The starting design is a 112-residue nanobody that sits against a helical face of a PadR family transcriptional regulator from Clostridia. Every structure and binding effect described here is computed, not measured. Residues are numbered sequentially along each chain, not by an antibody scheme.

Target: MDHGSGHRHGDCKCAGAPMERFVQPCLLLLLHRQSTHGYDLIHSLEEFGFTDNEADPGTVYRNLRRMEEEGLVSSRWETGGGGPAKRLYRLTPEGEELLHAWAESVEHNKQRLENFLSRYRREFNTGG

Starting design: EVQLVESGGGLVQAGGSLRLSCVASGIINDNDYLAWYRQPPGNERDWVATIFNKFKKYADSVKGRFTVSRDNAKNTLYLQMNSLEPEDTATYYCWDYFNDIWGQGTLVTVSS

Co-folded model of the target and the binder:
């Protein structure tokens, strides 16, 4: 009798991939570069290394809605090009302020990760 | 697992003040993205204030009257509410963005 069949799948209900919480700062950065539509934002998140599961449309639109409620982004309907109206998102001044706060936080975490890697490389003497 | 517990709610007359606390079971610090939300009776949950690193932002309806702050030594998020109005009557919740965890809420009732 295999042990695997006795597990309860509830143990695997941890939060999604760690990168999912990084979606907000990446959206802010993309919108700083250019105001754009939700579909384009989903596509552009691939440039940051998100998988389809980490940056699925539901996750992205939930973040945009929350950020708009919090005044970090704003949106308007845009017509033209012969297709249906699309929602154009843009970064607000407060969203840019939050983006800078994210950059400080990310820099801090990067330094911690680099400290670990530096010690790892020293332990195994993997010189260049 | 992080848990959040709000306290400090109660009945207060219009013009009064209250200070809400949200105690986290784990360590919190400046790199945690924390927020206050509120749910008025019979309405949807509305954003009130956010604190993350040096960033603080408030909903227009509370700006100038409410102040969000954090005491990392006590693992506690605060909401100082001044010049309370009957429209501030709601259950107040704290929210942790990274863990996507809500507290159970604390009721604030502002009488005219």
């Amino acid at each position: 009798m295999d042990h695997g069949s006795g597990h309860r799948h509830g143990d695997c209900k941890c939060a999604g991939a760690p990168m999912e919480r990084f979606v907000q700062p990446c959206l802010l950065l993309l919108l700083h570069r250019q105001s754009t539509h939700g579909y384009d934002l989903i596509h552009s998140l691939e440039e940051f290394g998100f998988t389809d599961n980490e940056a699925d449309p539901g996750t992205v639109y939930r973040n945009l809605r929350r950020m708009e409620e919090e005044g970090l982004v704003s949106s308007r309907w845009e017509t033209g090009g012969g297709g249906p109206a699309k929602r154009l998102y843009r970064l607000t001044p407060e969203g840019e302020e939050l983006l800078h706060a994210w950059a400080e936080s990310v820099e801090h975490n990067k330094q911690r990760l680099e400290n670990f890697l530096s010690r790892y490389r020293r332990e195994f003497n993997t010189g260049g | 697992e992080v848990q959040l517990v709000e306290s400090g709610g109660g009945l207060v007359q219009a013009g009064g003040s209250l200070r809400l606390s949200c105690v986290a079971s784990g360590i919190i610090n400046d790199n945690d993205y924390l927020a206050w939300y509120r749910q008025p009776p019979g309405n949807e949950r509305d954003w009130v204030a956010t604190i993350f690193n040096k960033f603080k932002k408030y909903a227009d309806s509370v700006k100038g009257r409410f102040t969000v702050s954090r005491d990392n030594a006590k693992n506690t998020l605060y909401l100082q509410m001044n010049s309370l109005e009957p429209e501030d009557t709601a259950t107040y919740y704290c929210w942790d963005y990274f863990n996507d965890i809500w507290g159970q809420g604390t009721l604030v009732t502002v009488s005219s």

The binder's CDR2 lays Phe52 and Phe55 over a largely hydrophobic patch formed by the target's Leu72, Leu98, Ala101 and Trp102. From CDR1, Asn31 hydrogen-bonds to target Ser105, while Tyr33 lies against Gln24, Leu98 and Trp102 and hydrogen-bonds to Glu70. In CDR3, Tyr97, Phe98 and Asp100 gather around target Arg21. Each new design is compared with the incumbent, the best design so far.

## Design 1

Changing asparagine 31 to aspartate and phenylalanine 52 to leucine seems to enhance predicted affinity. Asp31 keeps the hydrogen bond to target Ser105, adds one to His108 and forms a salt bridge with Arg112. Leu52 gives up Ser105 but still covers Leu98, Ala101 and Trp102, so an aromatic ring appears unnecessary here. The new polar contacts may explain the gain, though neither substitution is tested alone. Both carry forward.

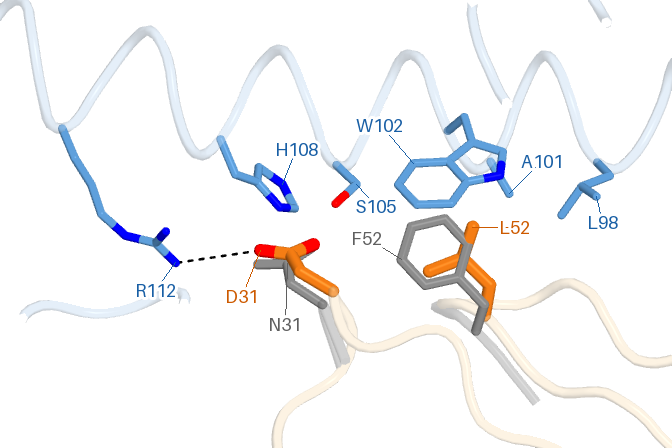
Asparagine 31 to aspartate and phenylalanine 52 to leucine, with old side chains gray, new ones orange, and target residues including Trp102, His108 and Arg112 blue. These views use one predicted model apiece and draw its polar contacts as dashes; a bond that most other predictions lack is treated as absent in the text.

## Design 2

The way I see it, threonine 50 to tyrosine with tyrosine 97 to serine is a large loss for predicted binding. No reliable pose emerges, so only the old contacts can guide us. Thr50, in CDR2, hydrogen-bonds to target Glu70, where a ring may not fit. Tyr97 packs against Arg21, Gln24 and Trp102, a span that serine is too short to cover.

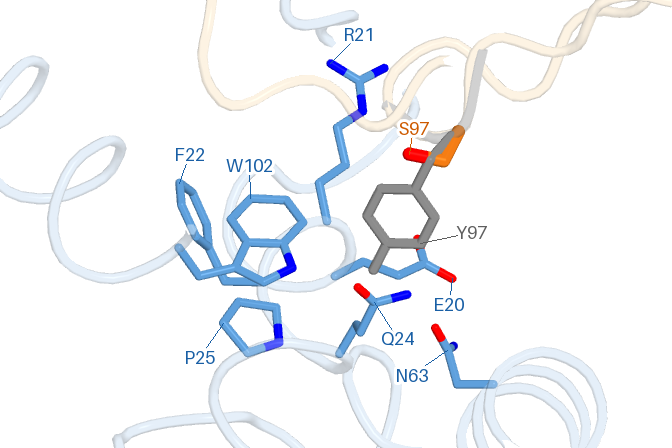
Tyrosine 97 to serine, laid onto the earlier pose near target Arg21, Gln24 and Trp102.

## Design 3

Changing tyrosine 33 to isoleucine and phenylalanine 55 to tryptophan seems to hurt badly in the prediction. The model cannot place this binder with confidence. Isoleucine cannot make Tyr33's hydrogen bond to target Glu70, and tryptophan may be too bulky for Phe55's place against Leu72, Glu97 and Leu98. Either could be responsible.

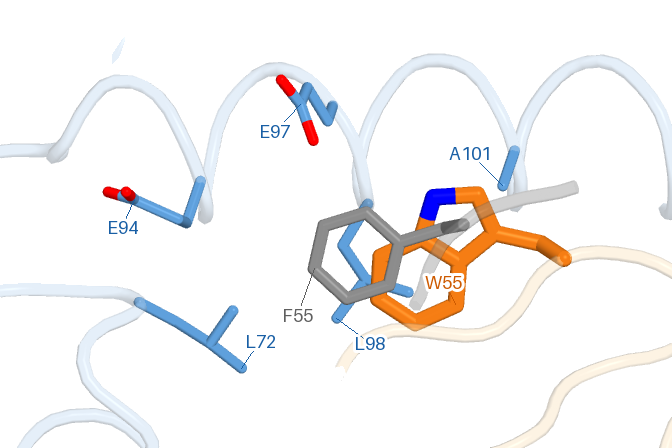
Phenylalanine 55 to tryptophan, beside target Leu72, Glu97 and Leu98.

## Design 4

With tyrosine 33 to asparagine and phenylalanine 98 to glutamine, computed affinity comes out about even with the incumbent's. Asn33 loses target Glu70 and Leu98, but hydrogen-bonds to Gln24 and still touches Trp102. Gln98 keeps a backbone hydrogen bond to Arg21 and moves its packing from there to Trp102. Both positions apparently accept polar side chains, but without a gain the incumbent stays.

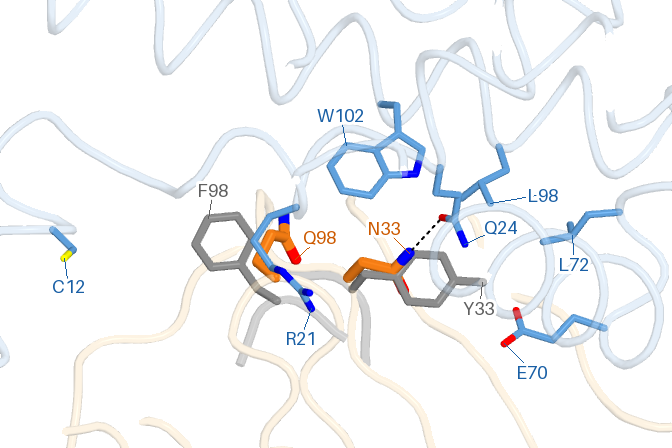
Tyrosine 33 to asparagine and phenylalanine 98 to glutamine, among target Arg21, Gln24, Glu70 and Trp102.

## Design 5

Following aspartate 31 to serine and lysine 57 to alanine, the binder is predicted to bind more weakly. Ser31 holds target Ser105 but reaches neither His108 nor Arg112. Lys57, in CDR2, lies along Glu70, Gly71 and Glu94 and hydrogen-bonds to the Glu70 backbone, whereas alanine makes no lasting contact. Both substitutions shorten a side chain and remove a charge, and both may contribute.

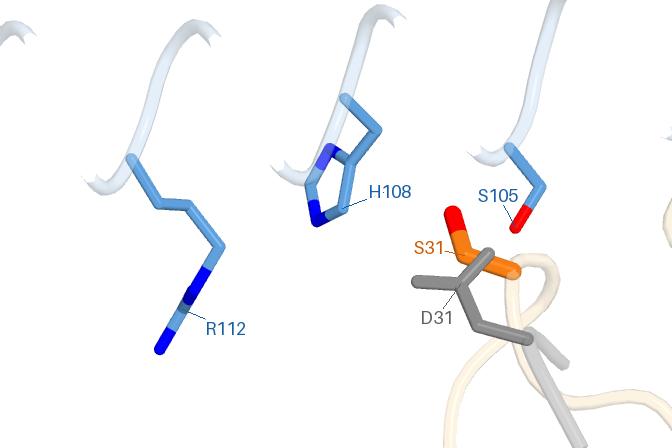
Aspartate 31 to serine, near target Ser105, His108 and Arg112.

## Design 6

The variant with tyrosine 33 to lysine and asparagine 53 to arginine is a stronger predicted binder than the incumbent. Lys33 turns the hydrogen bond with target Glu70 into a salt bridge, hydrogen-bonds to Gln24 and still rests on Trp102. In CDR2, Arg53 likewise replaces a hydrogen bond to Glu104 with a salt bridge, and packs against Glu104 and Ser105. Long, positive side chains plausibly suit these two glutamates, and both join the incumbent.

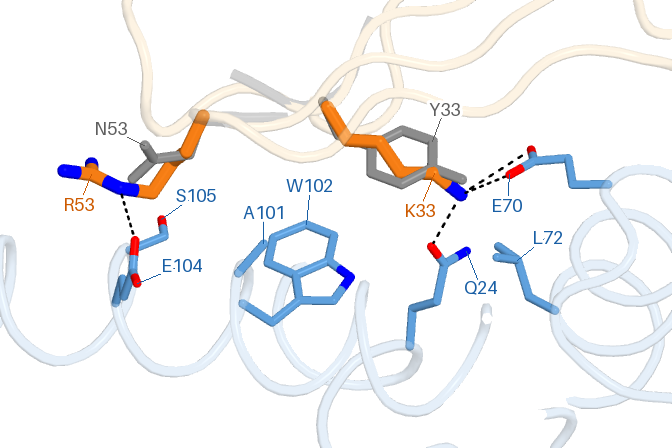
Tyrosine 33 to lysine and asparagine 53 to arginine, with target Gln24, Glu70, Trp102 and Glu104.

## Design 7

Changing leucine 52 to isoleucine and tyrosine 97 to serine seems to diminish predicted affinity sharply. Ile52 retains target Leu98 and Trp102 but loses Ala101. Ser97 has no stable contact, giving up the tyrosine's packing and its hydrogen bonds to the backbone of Arg21 and Gln24. That looks like the greater loss, although the pairing prevents a firm assignment.

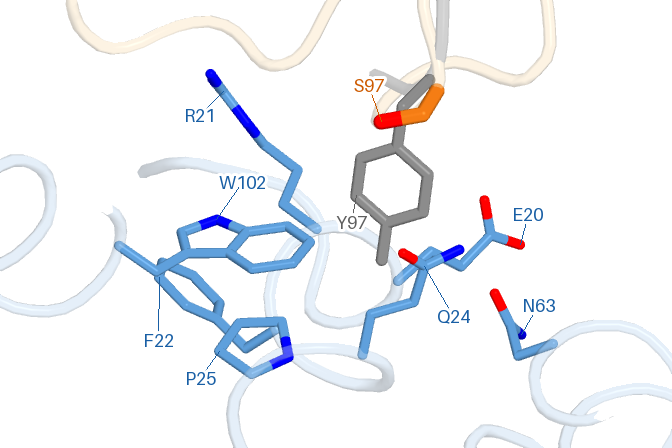
Tyrosine 97 to serine, beside target Arg21, Gln24 and Trp102.

## Design 8

As I read the prediction, lysine 33 to asparagine with phenylalanine 55 to lysine is a major loss for binding. No dependable pose is found. Asparagine cannot form the salt bridge to target Glu70, although it was tolerated in design 4, in a different background. That casts some suspicion on Lys55, which would put a charge where a ring covers target Leu72 and Leu98.

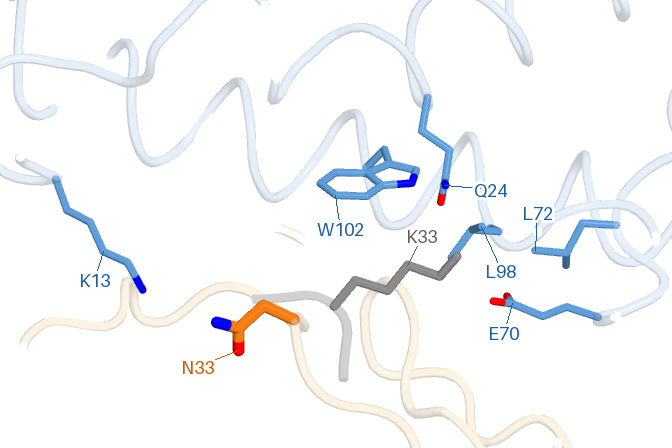
Lysine 33 to asparagine, laid onto the earlier pose near target Gln24, Glu70 and Trp102.

## Design 9

Changing threonine 50 to isoleucine and leucine 52 to glycine seems to do serious harm to predicted binding. Here too the pose is uncertain. Isoleucine lacks the hydroxyl that bonds to target Glu70, and glycine leaves nothing to cover Leu98, Ala101 and Trp102. CDR2 probably loses a polar and a hydrophobic hold at once.

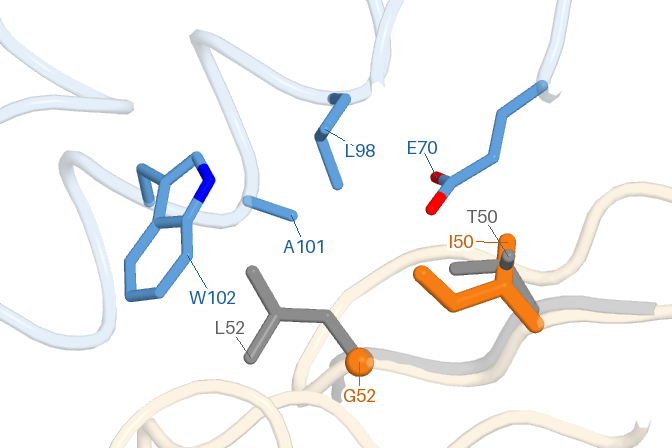
Threonine 50 to isoleucine and leucine 52 to glycine, laid onto the earlier pose by target Glu70, Leu98, Ala101 and Trp102.

## Design 10

The computed affinity of the variant with lysine 33 to arginine and phenylalanine 98 to isoleucine roughly matches the incumbent's. Arg33 reproduces the lysine's contacts with target Gln24, Glu70 and Trp102, suggesting that either long cation serves. Ile98 keeps Arg21 and lets go of Trp102 with no evident penalty. Neither substitution is kept.

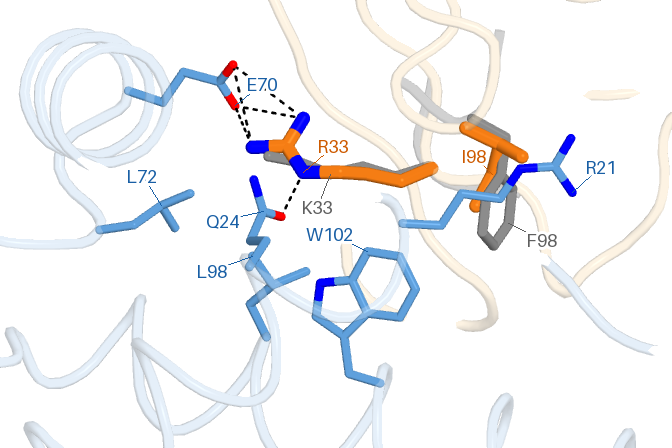
Lysine 33 to arginine and phenylalanine 98 to isoleucine, among target Arg21, Gln24, Glu70 and Trp102.

## Design 11

Following aspartate 96 to threonine and phenylalanine 98 to glutamate, the binder is expected to bind more strongly. Glu98 leaves target Trp102 but still packs against Arg21 and now forms a salt bridge with it. This is the visible explanation, since neither residue at CDR3 position 96 makes a lasting target contact. Thr96 could still act through loop shape or overall charge. Both carry forward.

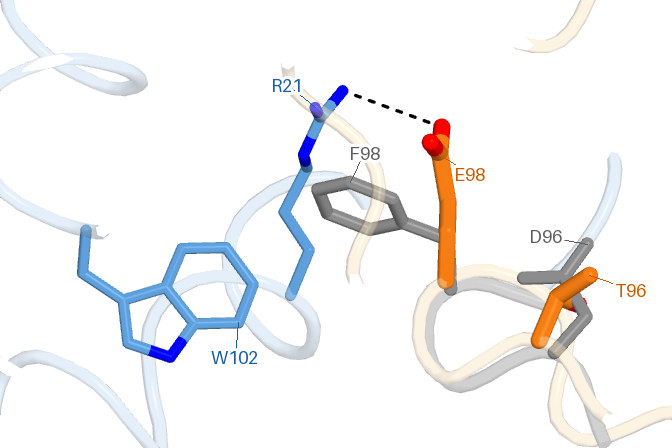
Aspartate 96 to threonine and phenylalanine 98 to glutamate, with target Arg21 and Trp102.

## Design 12

Carrying aspartate 31 to glycine and threonine 50 to histidine, this variant is a much weaker predicted binder. Gly31 keeps only a backbone hydrogen bond to target Ser105, losing His108 entirely. His50 still bonds to Glu70 but also presses on Leu72, while the binder's Phe55 loses Leu72 and Leu98. The larger side chain may be crowding Phe55 out of place.

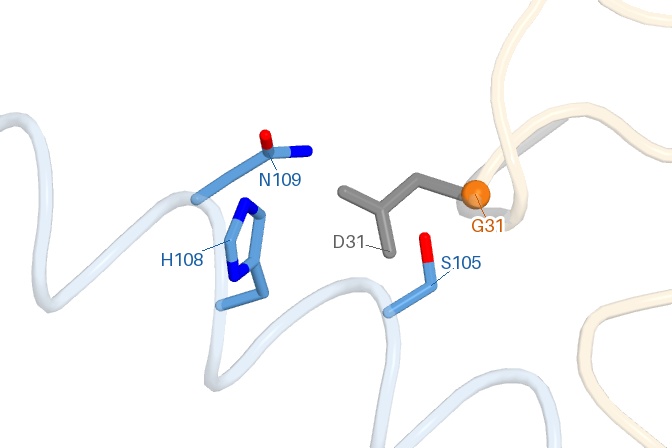
Aspartate 31 to glycine, near target Ser105, His108 and Asn109.

## Design 13

Changing lysine 33 to valine and tyrosine 97 to tryptophan seems to cut predicted affinity severely. Val33 touches only target Trp102, with no bond to Gln24 or Glu70. Trp97 packs against Arg21, Gln24, Asn63 and Arg66, but loses the tyrosine's hydrogen bonds to the backbone of Glu20, Arg21 and Gln24. The binder's Glu98 also loses its salt bridge. Hydrophobic packing apparently cannot replace these polar contacts.

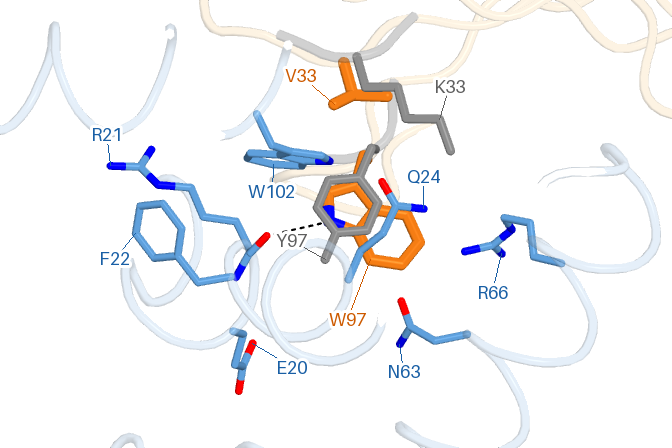
Lysine 33 to valine and tyrosine 97 to tryptophan, with target Arg21, Gln24, Arg66 and Trp102.

## Design 14

To my eye, aspartate 31 to glutamate with arginine 53 to leucine is a steep loss for modelled binding. The pose shifts, and Glu31 leaves target His108, contacting Arg21, Trp102, Ser105 and Asn109. Leu53 packs on Ala101, Trp102 and Ser105 but cannot pair with Glu104, and the binder's Leu52 slips off Ala101. The new contacts seem not to repay those disturbed.

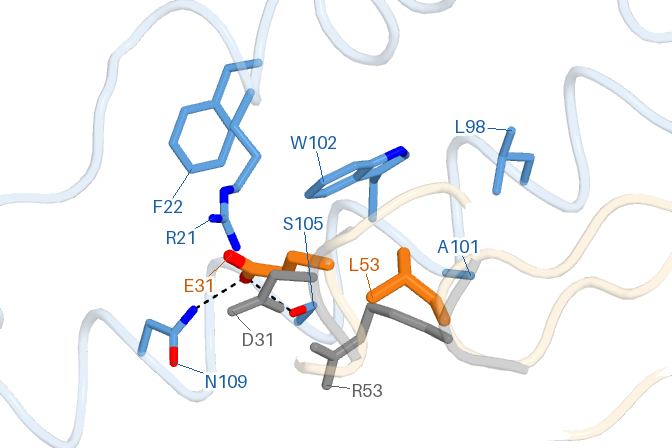
Aspartate 31 to glutamate and arginine 53 to leucine, with the old binder laid onto the new pose near target Arg21, Trp102, Ser105 and Asn109.

## Design 15

Changing aspartate 31 to tyrosine and tyrosine 97 to arginine seems to hurt predicted binding greatly. The binder moves, leaving Tyr31 only grazing target Leu98 and Glu104, without the hydrogen bonds to Ser105 and His108. Arg97 loses the tyrosine's contacts and lands near target Arg66, where the like charges probably repel.

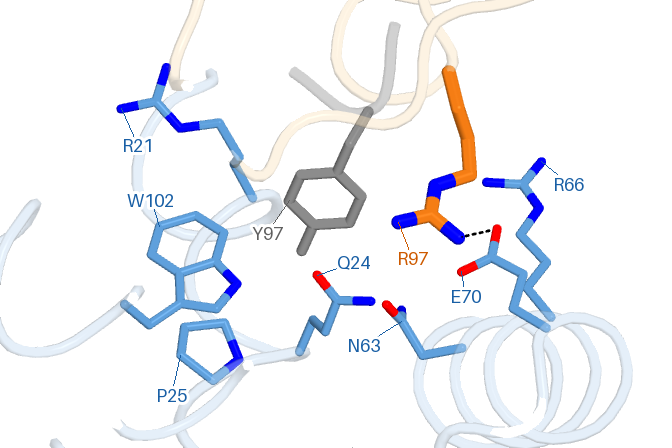
Tyrosine 97 to arginine, near target Arg21, Gln24 and Arg66.

## Design 16

With leucine 52 to valine and tyrosine 97 to glycine, computed affinity comes out far behind the incumbent's. Val52, like isoleucine earlier, keeps target Leu98 and Trp102 but misses Ala101. Gly97 has no side chain to replace the tyrosine's packing or hydrogen bonds. Every design lacking Tyr97 has fared badly so far, though each carries a second substitution.

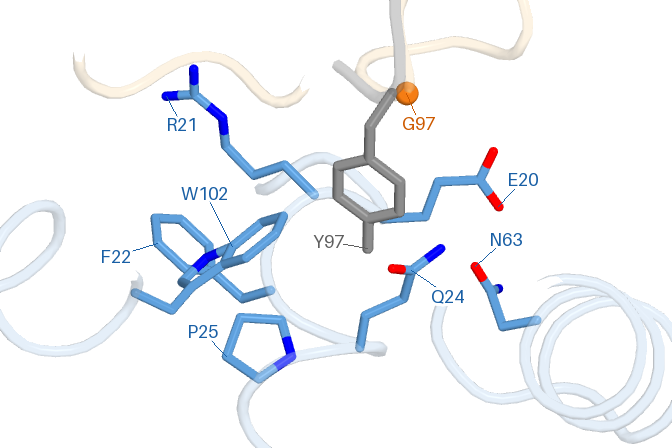
Tyrosine 97 to glycine, beside target Glu20, Arg21, Gln24 and Trp102.

## Design 17

Following leucine 52 to aspartate and arginine 53 to glutamate, the binder is predicted to bind far more weakly. The model settles on no trustworthy pose. Asp52 would bury a charge against target Leu98, Ala101 and Trp102, and Glu53 would face Glu104 with repulsion in place of a salt bridge.

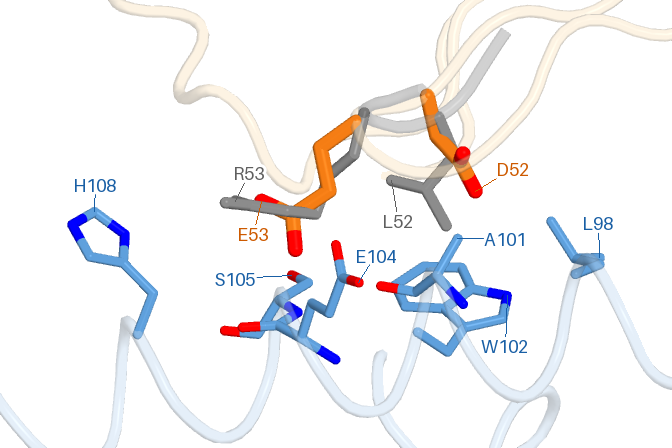
Leucine 52 to aspartate and arginine 53 to glutamate, laid onto the earlier pose by target Leu98, Trp102 and Glu104.

## Design 18

The variant with threonine 50 to serine and aspartate 100 to proline is a weaker predicted binder than the incumbent. Ser50 preserves the hydrogen bond to target Glu70. Asp100, which in the incumbent pairs with Arg66, gives way to a proline that merely brushes Glu20. The binder's Tyr97 also loses its bonds to the Glu20 and Arg21 backbone, so proline may be distorting CDR3. Phe55 loses target Leu72 as well, so Ser50 may not be harmless.

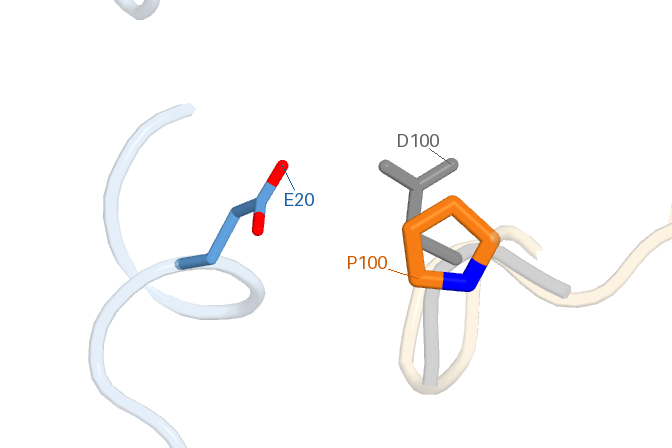
Aspartate 100 to proline, with the old binder laid onto the new pose near target Glu20.

## What the target wants

The best design is design 11, which is predicted to bind far better than the start, with a confidently modelled interface. It differs from the start by Asp31, Lys33, Leu52, Arg53, Thr96 and Glu98.

Final design: EVQLVESGGGLVQAGGSLRLSCVASGIINDDDKLAWYRQPPGNERDWVATILRKFKKYADSVKGRFTVSRDNAKNTLYLQMNSLEPEDTATYYCWTYENDIWGQGTLVTVSS

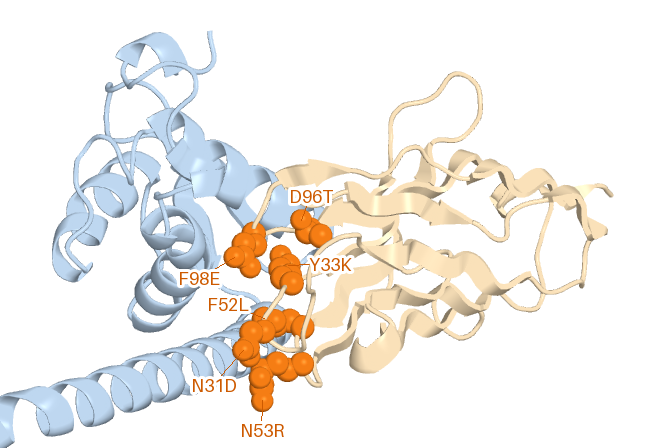
The final complex, with the target pale blue, the binder pale orange, and side chains that differ from the start as orange spheres.

Because substitutions come in pairs, preferences at single positions remain inferences. The predictions favor a hydrophobic center, with the binder's Leu52 and Phe55 covering target Leu72, Leu98, Ala101 and Trp102. They also favor tyrosine at binder position 97, which both packs against the target and hydrogen-bonds to its backbone at Glu20, Arg21 and Gln24.

Around these, the predictions favor complementary charge. The binder does well with lysine or arginine at 33 for target Glu70, arginine at 53 for Glu104, and lysine at 57 near Glu70 and Glu94. Acidic residues at 98 and 100 answer target Arg21 and Arg66. Aspartate at 31 suits Ser105 and His108, and a small hydroxyl-bearing residue at 50, preferably threonine, suits Glu70.

The predictions argue against replacing Tyr97, adding bulk at 50, putting charge at 52 or 55, shrinking or β-branching Leu52, placing a purely hydrophobic residue at 33, introducing proline at 100, and setting like charges opposite the target's Arg66 or Glu104.